# Mutating an antibody Fv against a lipo-like protein

The target is a lipo-like protein from Erythrobacteraceae.

Target sequence: MHRSYSAMLLAIGLAACSTSSGGGGSTAGHVTLEGTVAYRERIALVPDAVITVQIRDVSLQDAPSVTIASTEFKSEGRQVPIPFSLKYDPAKIEPRRTYSVFARIDDSGGRMLWITDTHNPLPPPGQSIALNLVSANR

Starting Fv, with the heavy chain (HC) and light chain (LC) each numbered sequentially: VH: QVQLQQSGAELVRPGTSVKMSCKAAGYTFLAYAIGWIKQRPGHGLEWIGDIQPYTGITNYNEKFKVKATLTADTSSVTAYMQLSSLTSEDSAIYYCTRGTKHGLKYWGQGTLVTVSA VL: DIVMTQSPSSLAMSVGQKVTLSCKSSQSVYDEFRKNHLLAWYQQKPGQSPKMLVYFGTNRDSGVPDRFIGSGSGTDFTLTISSVQAEDLADYFCQQHLNLPFTFGAGTKLELK

The two are predicted to dock like this:
């Protein structure tokens, strides 16, 4: 193997998939979606905001969407853009179904502040996503 | 322990304004919105609106958008509601609230407003 | 606006009887992000502020006696008091907090015979 082994380190990481934090769900064979949540307004994010990011199957127009994976974490005083990691089971991803990434930011009291309002396609494994959120109060 | 202490009862004339207060204690004031609820004696509860003290952002029930003005003062840890152009329909008990993800968990003791000619 | 409809409007009961209060919403109060119904029940005793009894339609709030049982889903919710006590004389309100404006039912007044 040559000195461009950096790409092979990613492959080794796939073979050694480690346990996720206590967010639930099986970690064996899971894929991680990396991304950021942000909004365009020049408004400081409240202290201790709660960020929720979900992958949903939105294929069925006449049925509720199905949540494939979800993560929830606090801002911890950070301002946007805020990074997230969301592990999901790739066996739940079918080629002919439509999957979208949803995010919401609430204050500590559960008041919705920022939310995604457009379709954000789940990117292929290894690609990240930048989510733009809009104000929920309009 | 979370406490919301409201200002005392008000007896006022029609056409005037009144401003009531809600002093918060026992939690991180900037992290939570303060909501306001109207209750007329023997009637149900109406959500007026809320304010986020850190950002100053407000949400109003359209019914009250002209009637009520919500403000907050971070230095005194106090939220305020002003009611304008008072009529007999504004005679009620007004509560401030602090929510959780479970709903309106914490309530002030209420401020009675009586509008009398 | 989500309309919350409660029934009955009033009810007279004897101590020890079972009480069932109904709350219906004009549309689903289910939150996809929380995977829960944003439906709360409150008790208001005369001269007091409302007190939360039940959250997420079915979960008893801390310190609430076991005789208070929330049930239901979608648009149809029930608060059951399995054995009414004298201190349960109050008005009972359901409330949705899914969409602004937050809205309450008109309430059910519980009286002793």
């Amino acid at each position: 193997m040559h000195r461009s082994y950096s790409a092979m380190l990613l492959a080794i990481g796939l073979a050694a998939c480690s346990t996720s934090s206590g967010g639930g769900g099986s970690t064996a064979g899971h894929v991680t979606l990396e991304g950021t949540v942000a909004y365009r307004e020049r408004i400081a994010l409240v202290p201790d905001a709660v960020i929720t990011v979900q992958i949903r199957d939105v294929s069925l127009q006449d049925a509720p969407s199905v949540t494939i994976a979800s993560t929830e974490f606090k801002s911890e005083g950070r301002q946007v853009p805020i990074p997230f990691s969301l592990k999901y089971d790739p066996a739940k991803i079918e080629p002919r179904r439509t999957y979208s990434v949803f995010a919401r930011i609430d204050d500590s009291g559960g008041r919705m502040l920022w939310i995604t309002d457009t379709h954000n396609p789940l990117p292929p494994p290894g690609q990240s996503i930048a989510l733009n959120l809009v104000s929920a109060n309009r | 322990q979370v406490q919301l202490q409201q200002s005392g009862a008000e007896l006022v004339r029609p056409g005037t304004s009144v401003k009531m207060s809600c002093k918060a204690a026992g939690y991180t004031f900037l992290a939570y919105a303060i909501g306001w609820i109207k209750q007329r004696p023997g009637h149900g509860l109406e959500w007026i609106g809320d304010i986020q003290p850190y950002t100053g952002i407000t949400n109003y029930n359209e019914k009250f958008k002209v009637k009520a003005t919500l403000t907050a003062d971070t230095s005194s840890v106090t939220a305020y509601m002003q009611l304008s152009s008072l009529t007999s329909e504004d005679s009620a008990i007004y509560y401030c609230t602090r929510g959780t993800k479970h709903g309106l968990k914490y309530w002030g003791q209420g401020t009675l407003v009586t509008v009398s000619a | 606006d989500i309309v919350m409809t409660q029934s009955p409007s009033s009810l007279a009961m004897s101590v020890g009887q079972k009480v069932t209060l109904s709350c219906k919403s004009s549309q689903s109060v289910y939150d996809e992000f929380r995977k829960n119904h944003l439906l709360a029940w409150y008790q208001q005793k005369p001269g007091q502020s409302p007190k939360m009894l039940v959250y997420f339609g079915t979960n008893r709030d801390s310190g609430v006696p076991d005789r208070f049982i929330g049930s239901g889903s979608g648009t149809d919710f029930t608060l059951t008091i399995s054995s009414v006590q004298a201190e349960d004389l109050a008005d009972y309100f359901c409330q949705q907090h899914l969409n602004l404006p937050f809205t309450f039912g008109a309430g059910t007044k519980l009286e002793l015979k």

All structures and outcomes here come from computational prediction, and none from an experiment.

## Trial 1: HC Asn59

Arginine in place of HC Asn59, in CDR-H2, is predicted to impair binding severely. The asparagine lightly brushes target Arg111 and Asn137, whereas the variant cannot be placed reliably on the target. Repulsion between the new positive charge and target Arg111 is a plausible cause. The starting design remains the current lead.

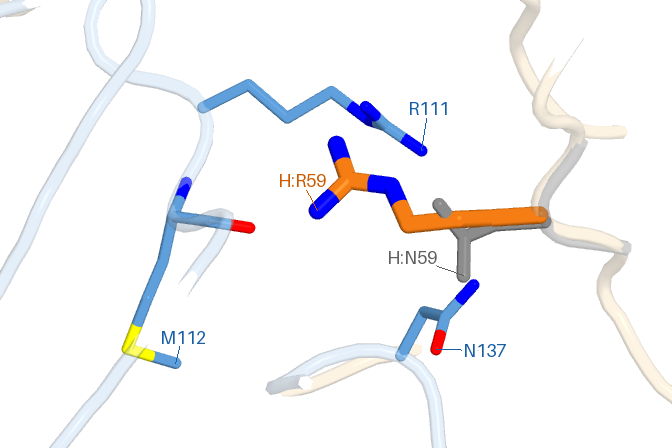
Arginine (orange) in place of HC Asn59 (gray), overlaid on the earlier pose, with target Arg111, Met112 and Asn137 in blue. Only one of the repeated predictions is pictured each time, with dashes for its possible hydrogen bonds; some don't hold up in repeat predictions, and the text doesn't count them.

## Trial 2: HC Ala33

Tyrosine in place of HC Ala33, in CDR-H1, leaves predicted binding essentially unchanged. The alanine's backbone hydrogen bond to target Asp107 gives way to packing against target Arg111 and Leu113 and a hydrogen bond to target Asn137. Among other adjustments, HC Ala31 loses its backbone bond to target Ser108. The new contacts seem only to offset the lost ones, and the mutation is not kept.

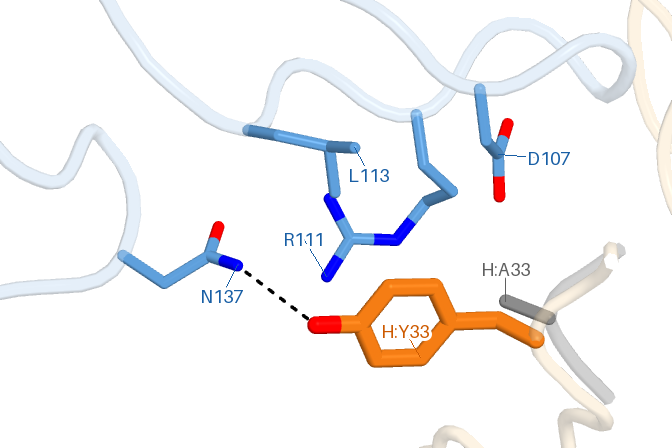
Tyrosine in place of HC Ala33, with target Asp107, Arg111, Leu113 and Asn137.

## Trial 3: LC Lys35

Glutamate in place of LC Lys35, in CDR-L1, gives a predicted gain. The lysine only grazes target Thr67, while the glutamate rests against it and forms a hydrogen bond. Nearby, LC Glu32 gains a salt bridge to target Arg56 and hydrogen bonds to target Ser65, although HC Lys101 loses a backbone bond to target Gly109.

This loop faces target arginines, so removing a positive charge may matter more than the glutamate's own contact. The variant becomes the current lead.

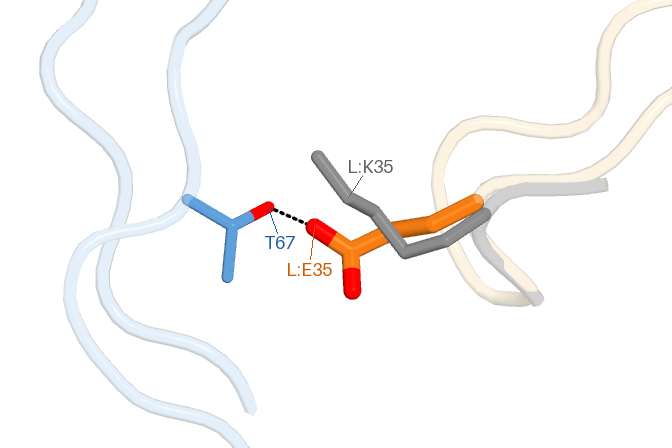
Glutamate in place of LC Lys35, with target Thr67.

## Trial 4: HC Asp50 and LC Phe33

Tyrosine in place of HC Asp50 (CDR-H2), together with glutamine in place of LC Phe33 (CDR-L1), brings a large predicted loss. In the current lead, the aspartate forms a salt bridge with target Arg111. The phenylalanine lies across the target's strands, touching Thr52, Gln54, Arg56, Phe102, Ala103, Arg104 and Ile115.

No dependable complex emerges for the variant, which is dropped. Losing either the charge pair or the broad aromatic contact could be responsible, and this trial cannot separate them.

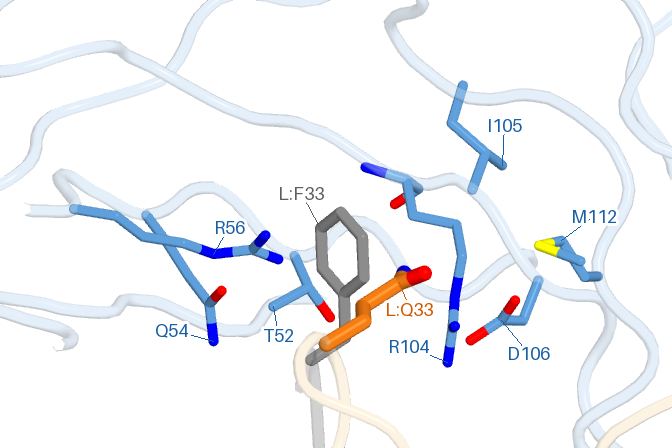
Glutamine in place of LC Phe33, overlaid on the earlier pose, with target residues including Thr52, Gln54, Arg56 and Arg104.

## Trial 5: HC Leu30

Valine in place of HC Leu30, in CDR-H1, makes no appreciable difference to predicted binding. Both side chains sit against target Pro47, and HC Ala33 picks up a contact with target Arg111. The smaller hydrophobic residue apparently serves about as well. The current lead keeps its leucine.

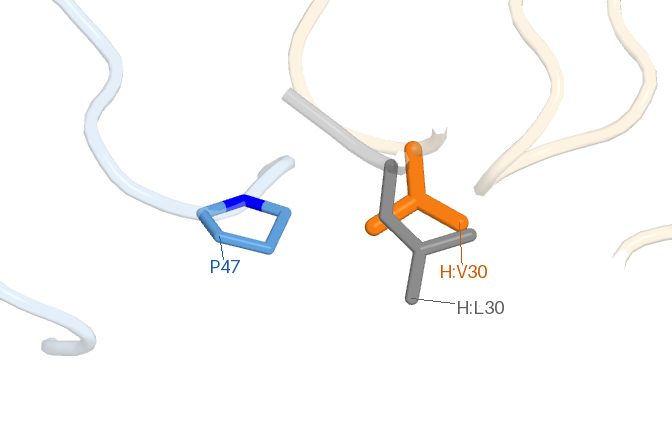
Valine in place of HC Leu30, with target Pro47.

## Trial 6: HC Tyr54

Aspartate in place of HC Tyr54, in CDR-H2, is predicted to impair binding greatly. The tyrosine covers Ala44, Val46 and Pro47 in a hydrophobic target loop, and with aspartate the binding arrangement becomes uncertain. A short, charged side chain probably covers little of this patch and is costly to bury there. Tyrosine stays.

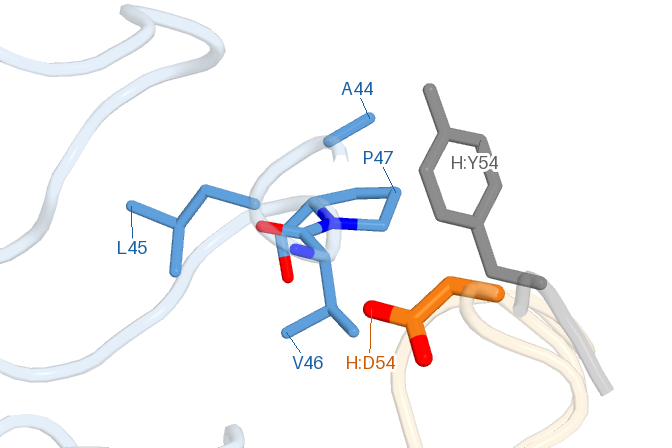
Aspartate in place of HC Tyr54, overlaid on the earlier pose, with target Ala44, Leu45, Val46 and Pro47.

## Trial 7: HC Ala31

Lysine in place of HC Ala31, in CDR-H1, is predicted to improve binding. The alanine touches target Pro47 and shares a backbone hydrogen bond with target Ser108. The lysine keeps the proline contact and reaches target Asp48 to form a salt bridge.

The bond to target Ser108 disappears, as does the one between HC Ala33 and target Asp107, while LC Glu32 gains a backbone bond to target Gln54. The new charge pair likely outweighs the losses. This variant, which also carries LC Glu35, is now the current lead.

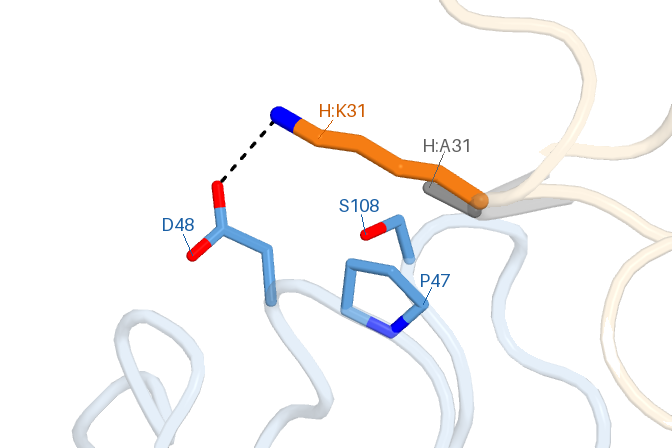
Lysine in place of HC Ala31, with target Pro47, Asp48 and Ser108.

## Trial 8: LC Phe33 and LC Arg34

With lysine in place of LC Phe33 and serine in place of LC Arg34, both in CDR-L1, the predicted loss is large. The phenylalanine provides the broad contact with the target's strands. The arginine, though close to the like-charged target Arg104, pairs with target Asp106 and hydrogen bonds to the backbone of target Gly110.

The variant has no trustworthy placement and is set aside. Lysine may be repelled by target Arg56 and Arg104, and serine cannot make the salt bridge, but neither effect is isolated.

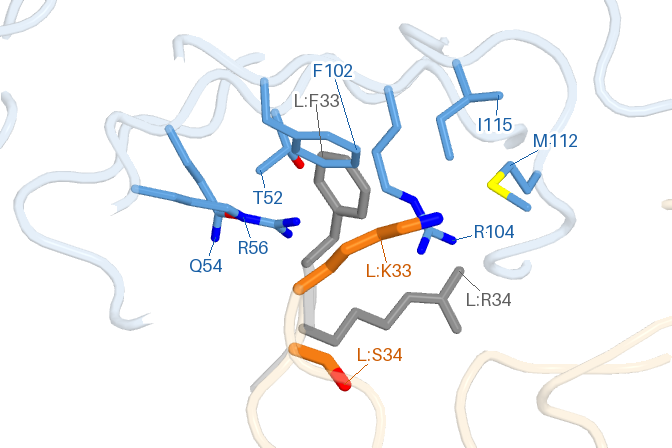
Lysine in place of LC Phe33 and serine in place of LC Arg34, with target residues including Arg56, Phe102, Arg104 and Ile115.

## Trial 9: LC Asp31

Arginine in place of LC Asp31, in CDR-L1, is predicted to impair binding sharply. The aspartate forms a salt bridge with target Arg104, and after the charge reversal no convincing complex is found. An attraction has presumably become a repulsion. The current lead stands.

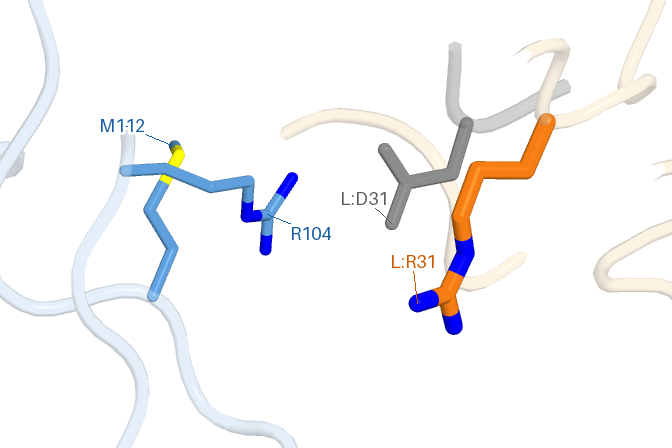
Arginine in place of LC Asp31, with target Arg104 and Met112.

## Trial 10: HC Leu30

Threonine in place of HC Leu30 results in a predicted loss. Either residue makes only glancing contact with target Pro47. Backbone bonds return between HC Lys31 and target Ser108 and between HC Ala33 and target Asp107, while LC Arg34 stops resting against target Gly110. These contacts do not readily explain the outcome. The variant is not adopted.

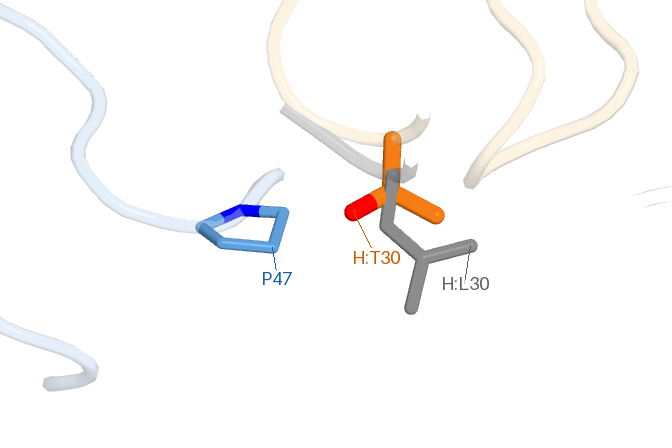
Threonine in place of HC Leu30, with target Pro47.

## Trial 11: HC Tyr32

Leucine in place of HC Tyr32, in CDR-H1, causes a steep predicted loss. The tyrosine lies along target Ser108 and Gly109, but leucine reaches only the serine. A long, flat side chain may fit this stretch of target loop better than a branched one. The current lead retains tyrosine.

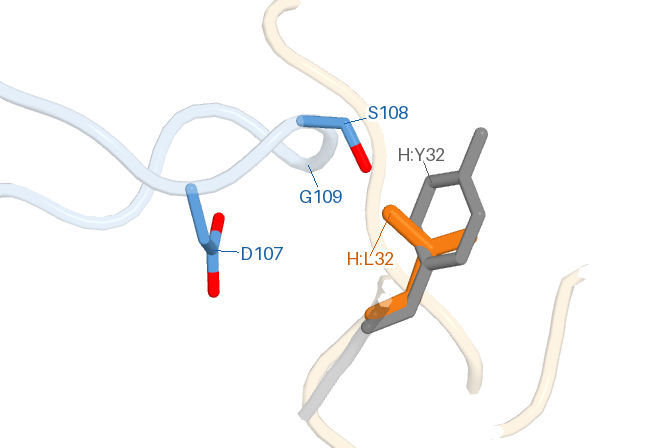
Leucine in place of HC Tyr32, with target Asp107, Ser108 and Gly109.

## Trial 12: HC Gln52

Aspartate in place of HC Gln52, in CDR-H2, is predicted to impair binding heavily. The glutamine leans on target Val46, while the variant's position is too uncertain to assign contacts. A negative charge may be unwelcome beside that hydrophobic residue and near target Asp107. The mutation is discarded.

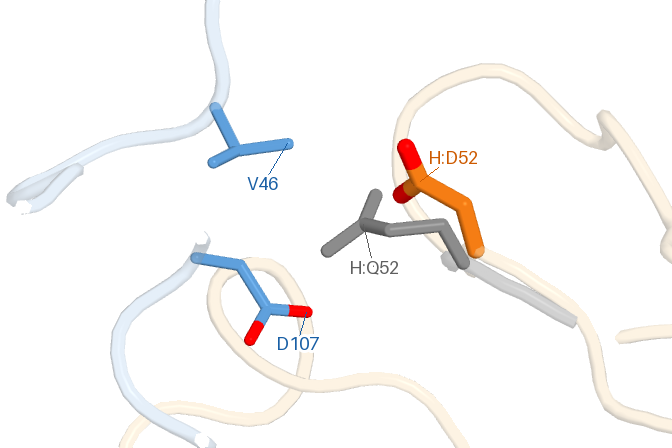
Aspartate in place of HC Gln52, overlaid on the earlier pose, with target Val46 and Asp107.

## Trial 13: LC Asp31

Glutamate in place of LC Asp31 produces a large predicted loss. The salt bridge to target Arg104 survives, but the Fv shifts on the target. LC Glu32 and LC Phe33 no longer lie against target Arg56, and LC Glu32 loses its backbone bond to target Gln54 while meeting target Pro64.

The extra methylene seems to push the loop out of position, suggesting that length matters here as well as charge. Aspartate is kept.

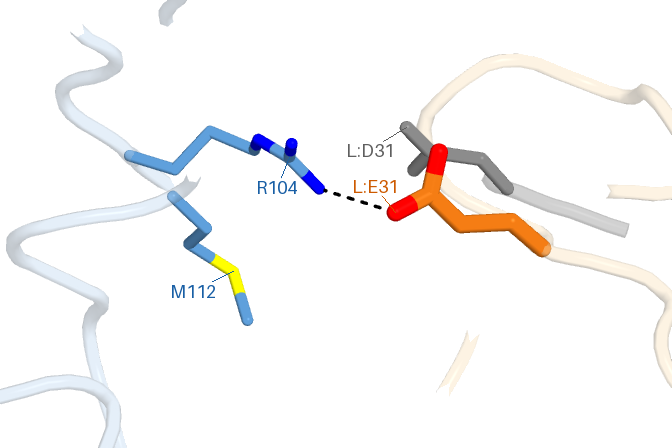
Glutamate in place of LC Asp31, with target Arg104 and Met112.

## Trial 14: HC Lys31

Asparagine in place of HC Lys31 is predicted to impair binding. It recovers the backbone bond to target Ser108 but gives up the contacts with target Pro47 and Asp48, including the salt bridge. Alanine and asparagine both make that backbone bond and both trail lysine, which points to the charge pair as the more valuable interaction. Lysine remains in the current lead.

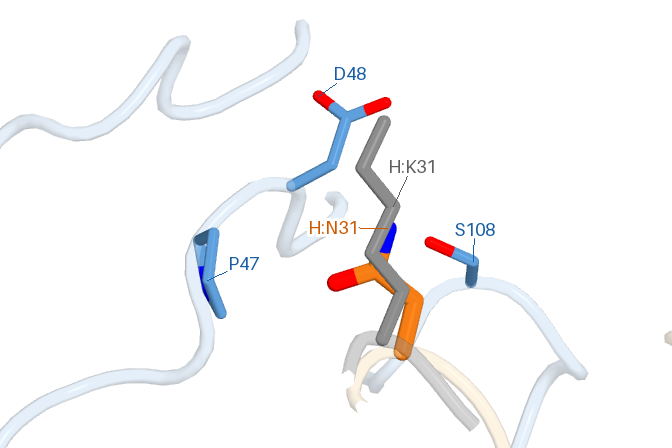
Asparagine in place of HC Lys31, with target Pro47, Asp48 and Ser108.

## Trial 15: LC Glu35

With asparagine in place of LC Glu35, predicted binding holds about level. The hydrogen bond to target Thr67 goes, and the asparagine finds no lasting partner. That bond therefore looks dispensable, and the gain in trial 3 may owe more to removing lysine. The current lead keeps glutamate.

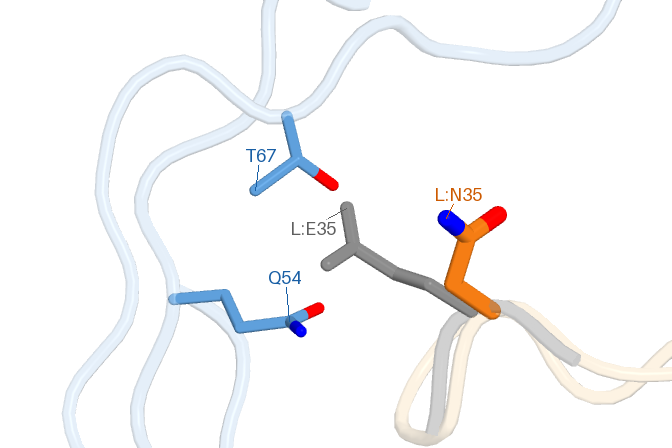
Asparagine in place of LC Glu35, with target Gln54 and Thr67.

## Trial 16: HC Tyr32

Histidine in place of HC Tyr32 leads to a major predicted loss. It touches and hydrogen bonds to target Ser108 but, like leucine, misses target Gly109. HC Tyr54 and HC Ile57 also lose contact with target Val46 and Ile43, respectively. A smaller ring apparently cannot match the reach of tyrosine, which is retained.

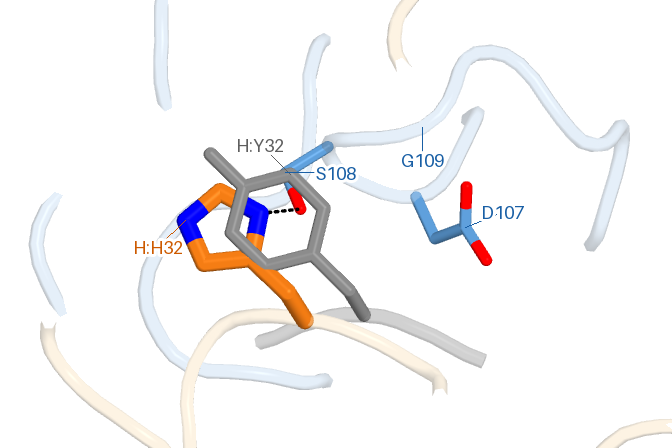
Histidine in place of HC Tyr32, with target Asp107, Ser108 and Gly109.

## Trial 17: HC Leu30 and HC Thr58

Threonine in place of HC Leu30, combined with alanine in place of HC Thr58 in CDR-H2, is predicted to improve binding. HC Thr30 skims target Val46 as well as Pro47, and neither residue at HC position 58 has a persistent target contact. HC Tyr54 regains contact with target Leu45, and the backbone bonds from HC Lys31 and HC Ala33 to target Ser108 and Asp107 return.

Those bonds also return in trial 10, where HC Thr30 alone is a predicted loss, so they cannot fully explain the gain. HC Ala58 seems to help indirectly, perhaps by adjusting CDR-H2, but it is not tested alone. Both mutations enter the current lead.

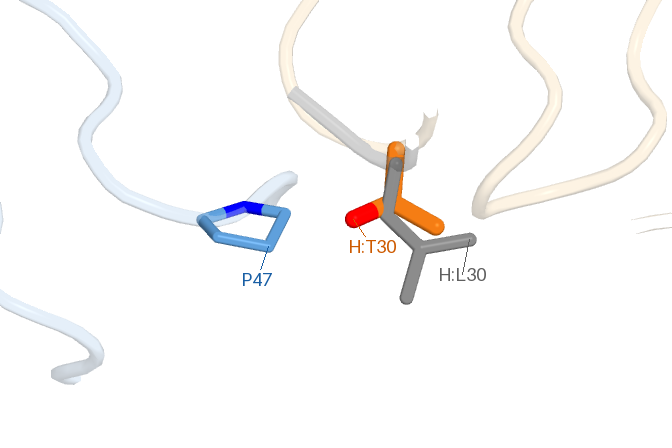
Threonine in place of HC Leu30, with target Pro47.

## The final design

The best design overall comes from trial 17 and carries HC Thr30, HC Lys31, HC Ala58 and LC Glu35. Its predicted gain over the start is large, and its interface is modelled with confidence.

Final sequence: VH: QVQLQQSGAELVRPGTSVKMSCKAAGYTFTKYAIGWIKQRPGHGLEWIGDIQPYTGIANYNEKFKVKATLTADTSSVTAYMQLSSLTSEDSAIYYCTRGTKHGLKYWGQGTLVTVSA VL: DIVMTQSPSSLAMSVGQKVTLSCKSSQSVYDEFRENHLLAWYQQKPGQSPKMLVYFGTNRDSGVPDRFIGSGSGTDFTLTISSVQAEDLADYFCQQHLNLPFTFGAGTKLELK

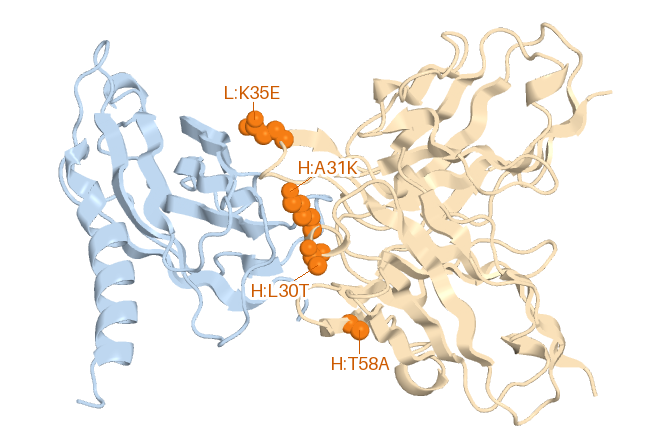
The final complex, with the target in pale blue, the binder in pale orange and the side chains that differ from the start as orange spheres.

## What this target wants from a binder

On the target's strands, the predictions favor an aromatic residue set among acidic ones in CDR-L1. LC Phe33 makes the broadest contact, LC Asp31 pairs with target Arg104, and LC Glu32 pairs with target Arg56. LC position 31 appears to need the short aspartate, while LC position 35 does better with glutamate or asparagine than with lysine.

Along the target's loops, they favor lysine at HC position 31 to reach target Asp48, tyrosine at HC position 32 to span target Ser108 and Gly109, and HC Tyr54 with neutral HC Gln52 around target Val46. The salt bridges from HC Asp50 to target Arg111 and from LC Arg34 to target Asp106 look worth preserving, although these binder residues, like LC Phe33, are only mutated in pairs. HC Thr30 is favored only alongside HC Ala58.

The predictions argue against aspartate beside the hydrophobic target loop, new positive charges facing target Arg104 or Arg111, and smaller replacements for the interface tyrosines.